Designing a nanobody against 4-carboxymuconolactone decarboxylase

The target was 4-carboxymuconolactone decarboxylase from Hydrogenophaga, possibly a single domain of it: MKSRLPLPDVDQLDAPQQAVYRSIMSTRGNLTGPFLAWMHSPELASHAEKLGAFCRYQTGFLLVESETLILVVAAHFRCVGEQQIHEPIAAEAGLSVENIADIREKRPTRLASARLTMIHAIAEELLKRNRIGDALYDEGVRELGTRGMVELVAIVGYYSFVAMTLNAFDMQMA

The starting nanobody, numbered sequentially rather than by an antibody scheme, was: QVQLVETGGGLVQPGGSLRLSCTASGFTFSDFNMTWYRQAPGKQRELVAVITGDGLVTNYTDSVRGRFTISRDNTKNMVYLQMNSLKPEDTAVYYCNVYGKNSWGQGTQVTVSS

Predicted complex (target, then binder):
Amino acid sequence: MKSRLPLPDVDQLDAPQQAVYRSIMSTRGNLTGPFLAWMHSPELASHAEKLGAFCRYQTGFLLVESETLILVVAAHFRCVGEQQIHEPIAAEAGLSVENIADIREKRPTRLASARLTMIHAIAEELLKRNRIGDALYDEGVRELGTRGMVELVAIVGYYSFVAMTLNAFDMQMA
Amino acid sequence: QVQLVETGGGLVQPGGSLRLSCTASGFTFSDFNMTWYRQAPGKQRELVAVITGDGLVTNYTDSVRGRFTISRDNTKNMVYLQMNSLKPEDTAVYYCNVYGKNSWGQGTQVTVSS
């Protein structure tokens, strides 16, 4: 892991950091992404880990849907570190190699379903315009429900936080 | 320790139905989303269906949407997959899992053959 920020040595964590480390390992099984940076503030890392686990595993989205949202965020922020982590996960979740490349390069993207196309469109509009237009908003509520719309925004927001962390500290795989 | 036991698989003709069951233990069941995965011979394991911890939201891959129904009983720590209108391409070993955990049972074989 490359980083301009000094990263904690997992073999030399203090007690609060060890507690967060065990929680991350029990949910994700790894410390990829921003968690080593966040562990400089163990209370932050604890809250961020729980919110991240919710966004990954406790929403009503399929993995291919949530990974599509994550890749849209990563492309918006030009976050190589987030792409390195999540492009393989998106591929395993069933997003095509072509779709992954199109999202990364901000090309027009032809997704496999109307639902996935709408999810992608909402995330792009929210990130580009800081709003969701009325027509797309109403379509989103019809397809996802109010709970699904809130969870979509949570995923986009959380992974924007991830992208900003990785970019601010020049974090990416070596 | 998470334990997952899948049952209810079998041989069925195209157009038939099966109901899979999964008994879960070793964790607070209602706190977690539950999933069904399947793995056909020579292919990667793929997510098929998801249900939220409270049971109020379900979601499916396109290949099974409208044919499969995931449900759960939080009083019995059970998750189910009702599979209708089965096709030969649904032939696979089916696994339940806790969303976000890497603990797998033995799975249950579903074979759809005429």

All structures and binding effects here are model predictions, and experiments might show something different.

1. The first mutant made the changes V57I+N59D+Y99V to the starting design, the initial incumbent. In CDR2, V57 rested against target R147, while N59 touched target L62 and hydrogen-bonded to the target's E65 and G60 backbone. In CDR3, Y99 lay against target Y57 and bonded to the backbone of target F61 and L63. The mutant was expected to be a much weaker binder. It could not be placed reliably on the target. Aspartate may have repelled target E65, and valine lacked tyrosine's reach and hydroxyl.

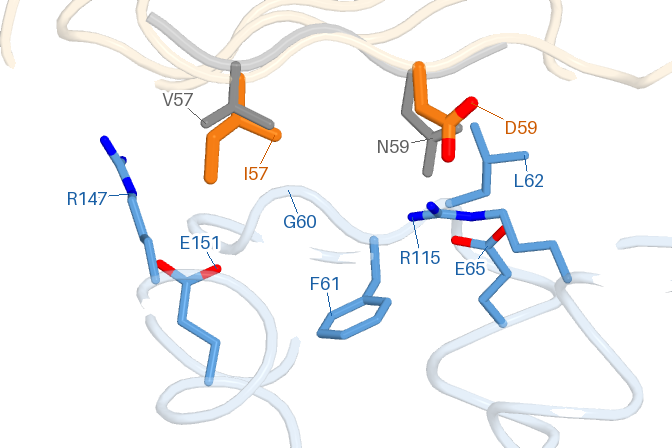
N59D and V57I overlaid on the earlier design's pose near target G60, L62, E65 and R147, with old side chains gray, new ones orange and target residues blue. Here and below, any dashes link polar atoms that lie close in one sampled model; only those that persist from model to model count as bonds in the text.

2. L56Y+K101Y changed two peripheral residues: L56 in CDR2 grazed target R147, and K101 in CDR3 grazed target S26. A weaker binder was expected. Binder Y56 still only brushed target R147, and Y101 found no lasting partner. The aromatic rings added no firm contact, although that alone did not explain the decline.

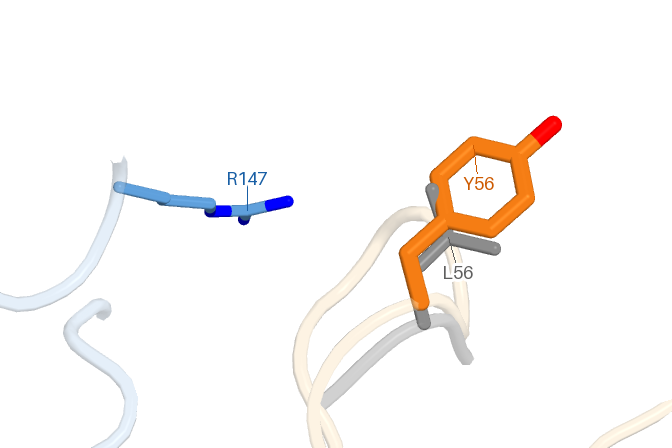
L56Y beside target R147.

3. Next came D54V+L56I+Y99D. D54 in CDR2 formed a salt bridge with target R147, which L56 skimmed, and Y99 contacted target Y57, F61 and L63. This mutant was expected to be a far weaker binder, and its position was uncertain. Valine could not pair with arginine's charge, and a short, charged aspartate was probably a poor substitute for the tyrosine.

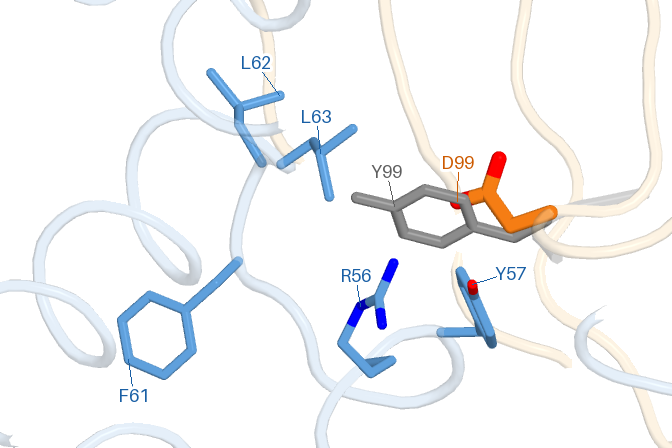
Y99D superimposed on the earlier design's pose, with target Y57, F61 and L63.

4. In T52Y+G100I, both original residues made only light contact: T52 in CDR2 with target Q58, T59, G60 and R147, and G100 in CDR3 with target T27 and Y57. The expectation was a much weaker binder. No dependable binding mode emerged. Light contact need not mean spare room, and either the tyrosine ring or isoleucine, which branches next to the backbone, may have fitted badly.

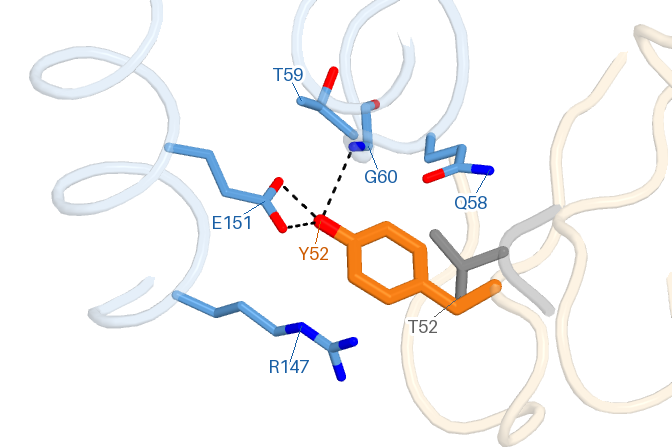
T52Y among target Q58, T59, G60 and R147.

5. N33V+V57Q altered CDR1 and CDR2. N33 sat against target Y57 and Q58 and hydrogen-bonded to the backbone of target Y57 and T59, while binder V57 leaned on target R147. The pair was expected to give a far weaker binder, and the model found no convincing complex. Valine's side chain cannot form hydrogen bonds, so it may have left the target backbone unsatisfied, though the glutamine could also have contributed.

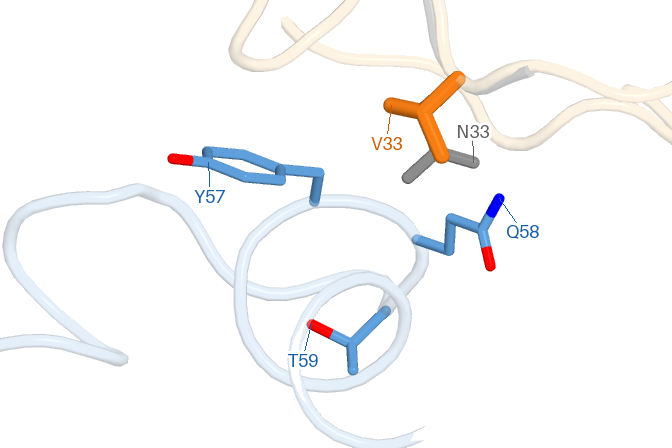
N33V set onto the earlier design's pose beside target Y57, Q58 and T59.

6. D31S+L56F+Y99K touched all three CDRs. D31 brushed target Q58, L56 brushed target R147, and Y99 engaged target Y57 and the backbone of target F61 and L63. The result was expected to be a much weaker binder, with no trustworthy placement. Of the replaced residues, Y99 had contributed the firmest contacts, so putting a flexible, charged lysine there was a plausible cause.

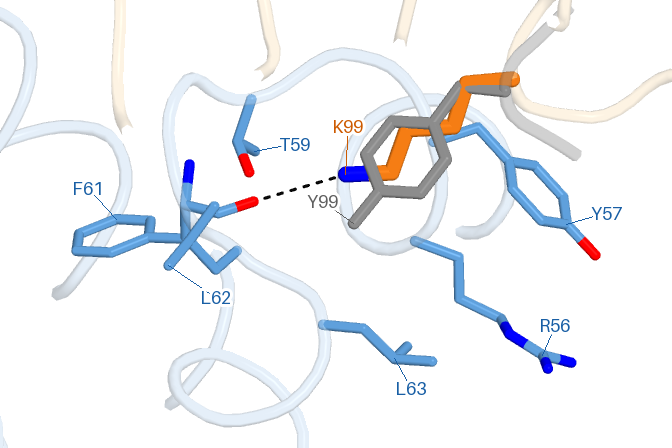
Y99K near target Y57, F61 and L63.

7. N33R+G100S replaced the asparagine that held the target's Y57–T59 stretch and the glycine lying loosely by target T27 and Y57. The mutant was expected to be a stronger binder and became the incumbent. R33 kept the asparagine's contacts, reached the backbone of target F61, and bonded to target Q58 through its own backbone. S100 only skimmed target S26 and T27, while binder V50 took over from framework L47 against target L62. Arginine's length and hydrogen-bond donors probably suited the target's backbone carbonyls, but its effect was not separated from serine's.

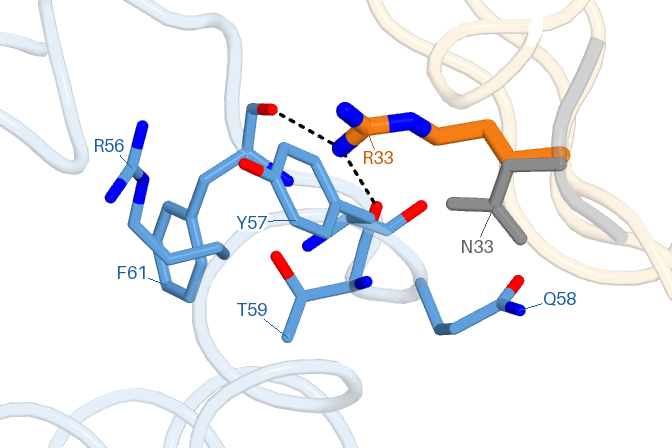
N33R with target Y57, Q58, T59 and F61.

8. The new incumbent then received R33K+T52L+V57M. R33 bonded to the backbone of target Y57, T59 and F61, T52 lay lightly along target Q58–G60 and R147, and V57 met target R147. A far weaker binder was expected, and the docking was unreliable. Lysine kept the charge but lacked arginine's broad spread of donors, and both CDR2 changes added bulk. Any of these might have been responsible.

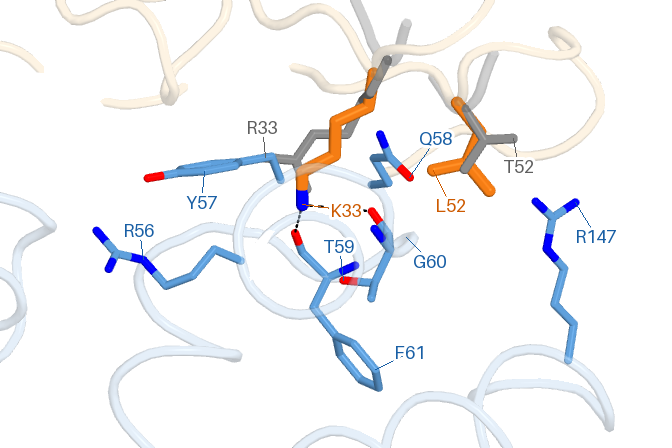
R33K and T52L near target Y57–F61 and R147.

9. N59F+S100Y exchanged N59, the partner of target G60, L62 and E65, and S100, which grazed target S26 and T27. This combination was expected to be a much weaker binder. The model could not settle on a complex. Phenylalanine might have suited target L62 in character, but it gave up the amide's hydrogen bonds, and either ring may have been too large.

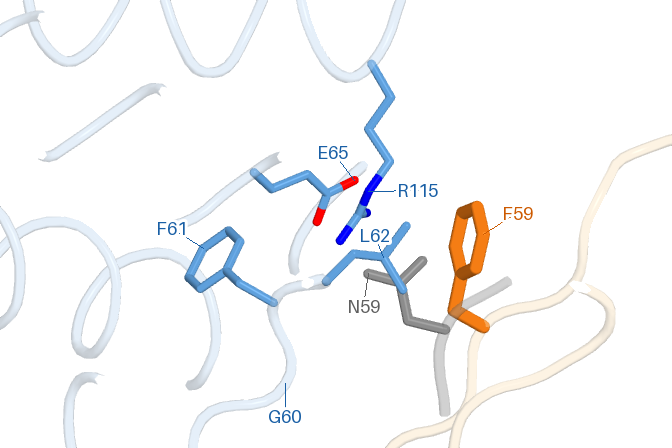
N59F beside target G60, L62 and E65.

10. With F32I+N59P, the residues replaced were F32 in CDR1, in slight contact with target Q58, and N59, bonded to target G60 and E65. The prediction was a far weaker binder whose orientation remained unclear. Proline has no hydrogen-bond donor and restricts the backbone, so it may have both removed the bonds and distorted CDR2.

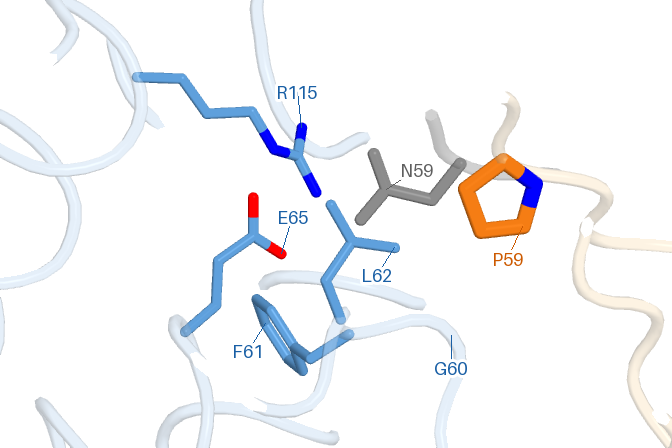
N59P near target G60, L62 and E65.

11. F32H+R33E+N59I changed F32 at the edge of target Q58, R33 along the target's Y57–F61 backbone, and N59 beside target G60, L62 and E65. The mutant was expected to be a much weaker binder, and no credible arrangement was found. Glutamate would offer acceptors where the target's carbonyls needed donors, and isoleucine would offer neither, so both polar anchors were probably lost together.

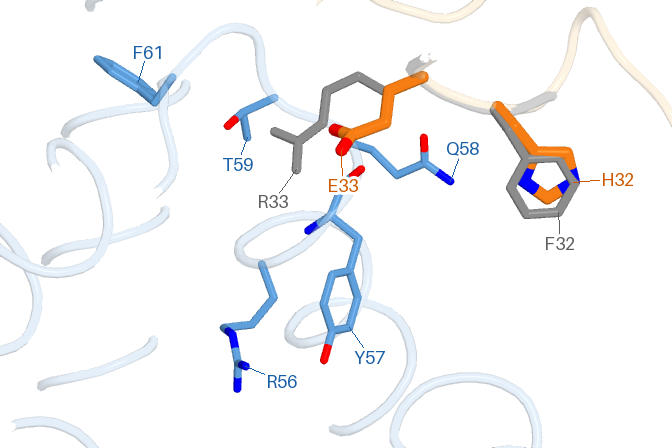
R33E and F32H overlaid on the earlier design's pose near target Y57, Q58, T59 and F61.

12. Both changes in V50Q+D54Y lay in CDR2, where V50 pressed against target L62 and D54 paired with target R147. Here the expectation was a far weaker binder, without a well-defined position on the target. Glutamine put a polar group by a hydrophobic leucine, and tyrosine removed the charge needed for the salt bridge. Either could have accounted for the loss.

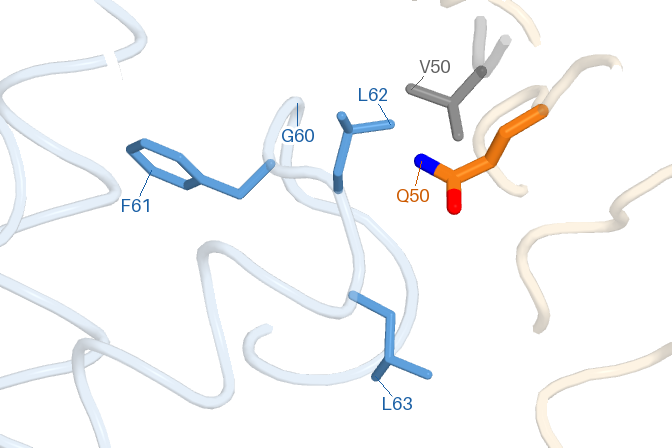
V50Q next to target G60, F61, L62 and L63.

13. R33L+V57Y+N59S replaced three contacting residues: R33 on target Y57–T59 and F61, V57 on target R147, and N59 on target G60, L62 and E65. A much weaker binder was expected. Its placement was doubtful. Leucine could not replace arginine's hydrogen bonds, tyrosine was far bulkier than valine, and serine, although polar, was probably too short to link target G60 and E65.

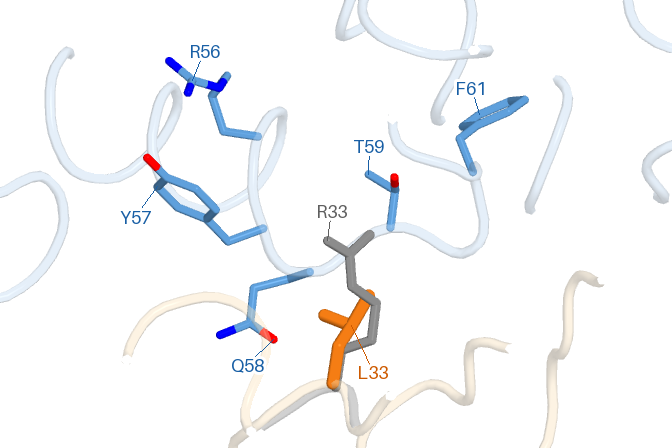
R33L superimposed on the earlier design's pose, with target Y57, Q58, T59 and F61.

14. R33N+Y99Q+S100L restored the original asparagine and altered CDR3. In the incumbent, R33 bonded along the target's Y57–F61 stretch, Y99 rested on target Y57 and Q58, and S100 skimmed target S26 and T27. This mutant was expected to be a stronger binder, and all three changes were carried forward. N33 bonded to target Q58 and T59, Q99 stayed against target Y57, and L100 nestled against target T27, Y57 and Q58. In the framework, D62 gained a hydrogen bond to target S113, and L47 took back the contact with target L62 from V50. Leucine plausibly covered helical surface that serine had left open, perhaps helped by the slimmer glutamine, though no change was tested alone.

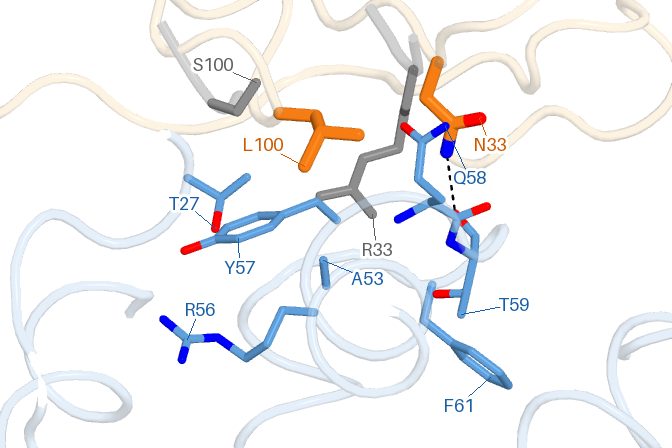
R33N and S100L with target T27, Y57, Q58 and T59.

15. F32I+V57W+L100I was built on this new incumbent. F32 grazed target Q58, V57 touched target R147, and L100 fitted against target T27, Y57 and Q58. The mutant was expected to be a far weaker binder and could not be docked with any assurance. Tryptophan may have crowded target R147. Isoleucine at binder position 100 had also appeared in mutant 4, hinting that side-chain shape mattered there as well as hydrophobicity.

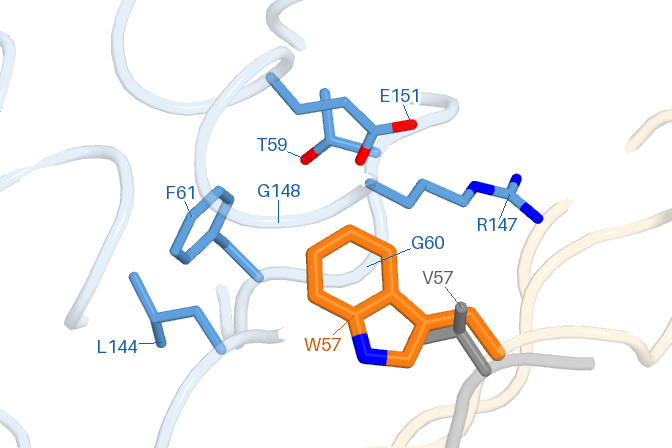
V57W near target L144, R147, G148 and E151.

16. In D31E+V50F, the old D31 bonded to target Q58 through its own backbone, and V50 lay lightly against target G60, F61 and L62. The model pointed to a much weaker binder with no reliable binding mode. Glutamate could in principle have kept a backbone bond, so crowding of the target loop by phenylalanine seemed the likelier explanation.

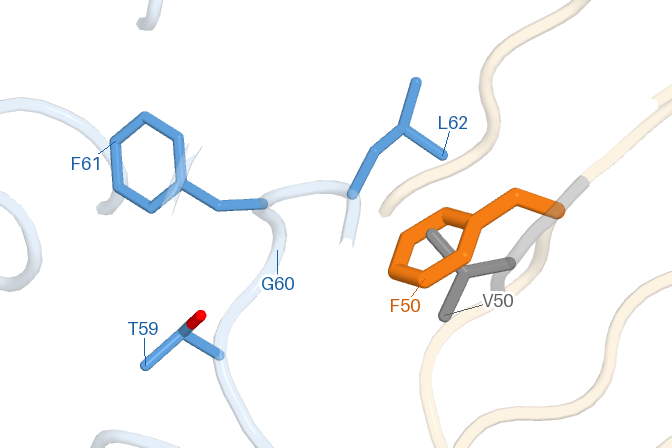
V50F beside target T59, G60, F61 and L62.

17. L56Q+N59V changed L56, at the fringe of target R147, and N59, which contacted target G60, L62 and E65. The outcome was expected to be a far weaker binder, and the complex was poorly defined. Valine was close to asparagine in size but could not make its side-chain hydrogen bonds, which probably mattered more than losing the peripheral leucine.

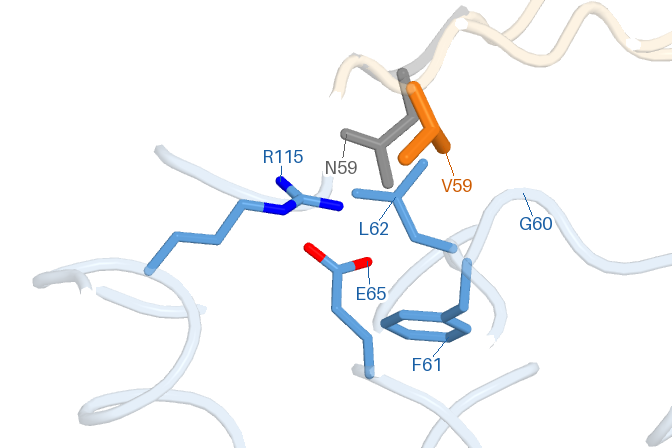
N59V set onto the earlier design's pose near target G60, L62 and E65.

The best design overall was mutant 14: QVQLVETGGGLVQPGGSLRLSCTASGFTFSDFNMTWYRQAPGKQRELVAVITGDGLVTNYTDSVRGRFTISRDNTKNMVYLQMNSLKPEDTAVYYCNVQLKNSWGQGTQVTVSS

It differed from the start only by Y99Q+G100L, yet it was expected to be a much stronger binder. Confidence in its predicted interface was moderate.

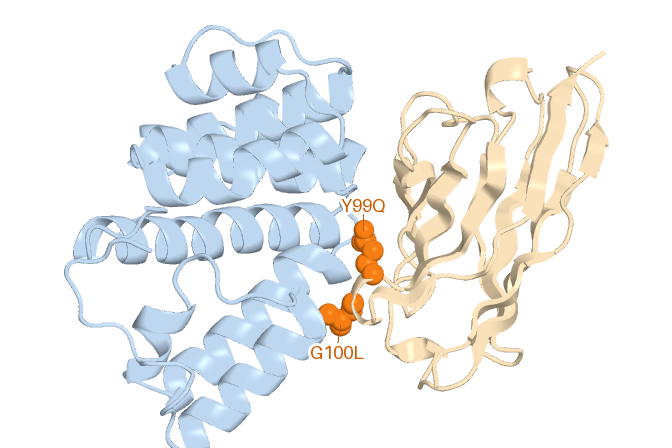
The whole final complex, with the target pale blue, the binder pale orange and side chains that differ from the start shown as orange spheres.

The predictions favored a binder that hydrogen-bonded to the target's Y57–G60 stretch and covered the surfaces on either side. That meant asparagine or arginine at binder position 33, and asparagine at binder position 59 to link the target's G60 backbone and E65. In CDR3, they favored neutral glutamine at 99 together with leucine at 100, covering target T27, Y57 and Q58. Target R147 was best served by an acidic D54 with compact T52 and V57 nearby, and target L62 by the aliphatic L47 or V50.

The predictions disfavored replacing binder N59, removing the charge of D54, and enlarging binder residues 50, 52 or 57. Mutants with a hydrophobic residue, glutamate or lysine at binder position 33, valine or a charge at 99, or isoleucine or tyrosine at 100 also fared poorly, and aromatic rings at the peripheral 56 and 101 brought no gain. Because every mutant combined several changes, these preferences remained inferences about the individual positions.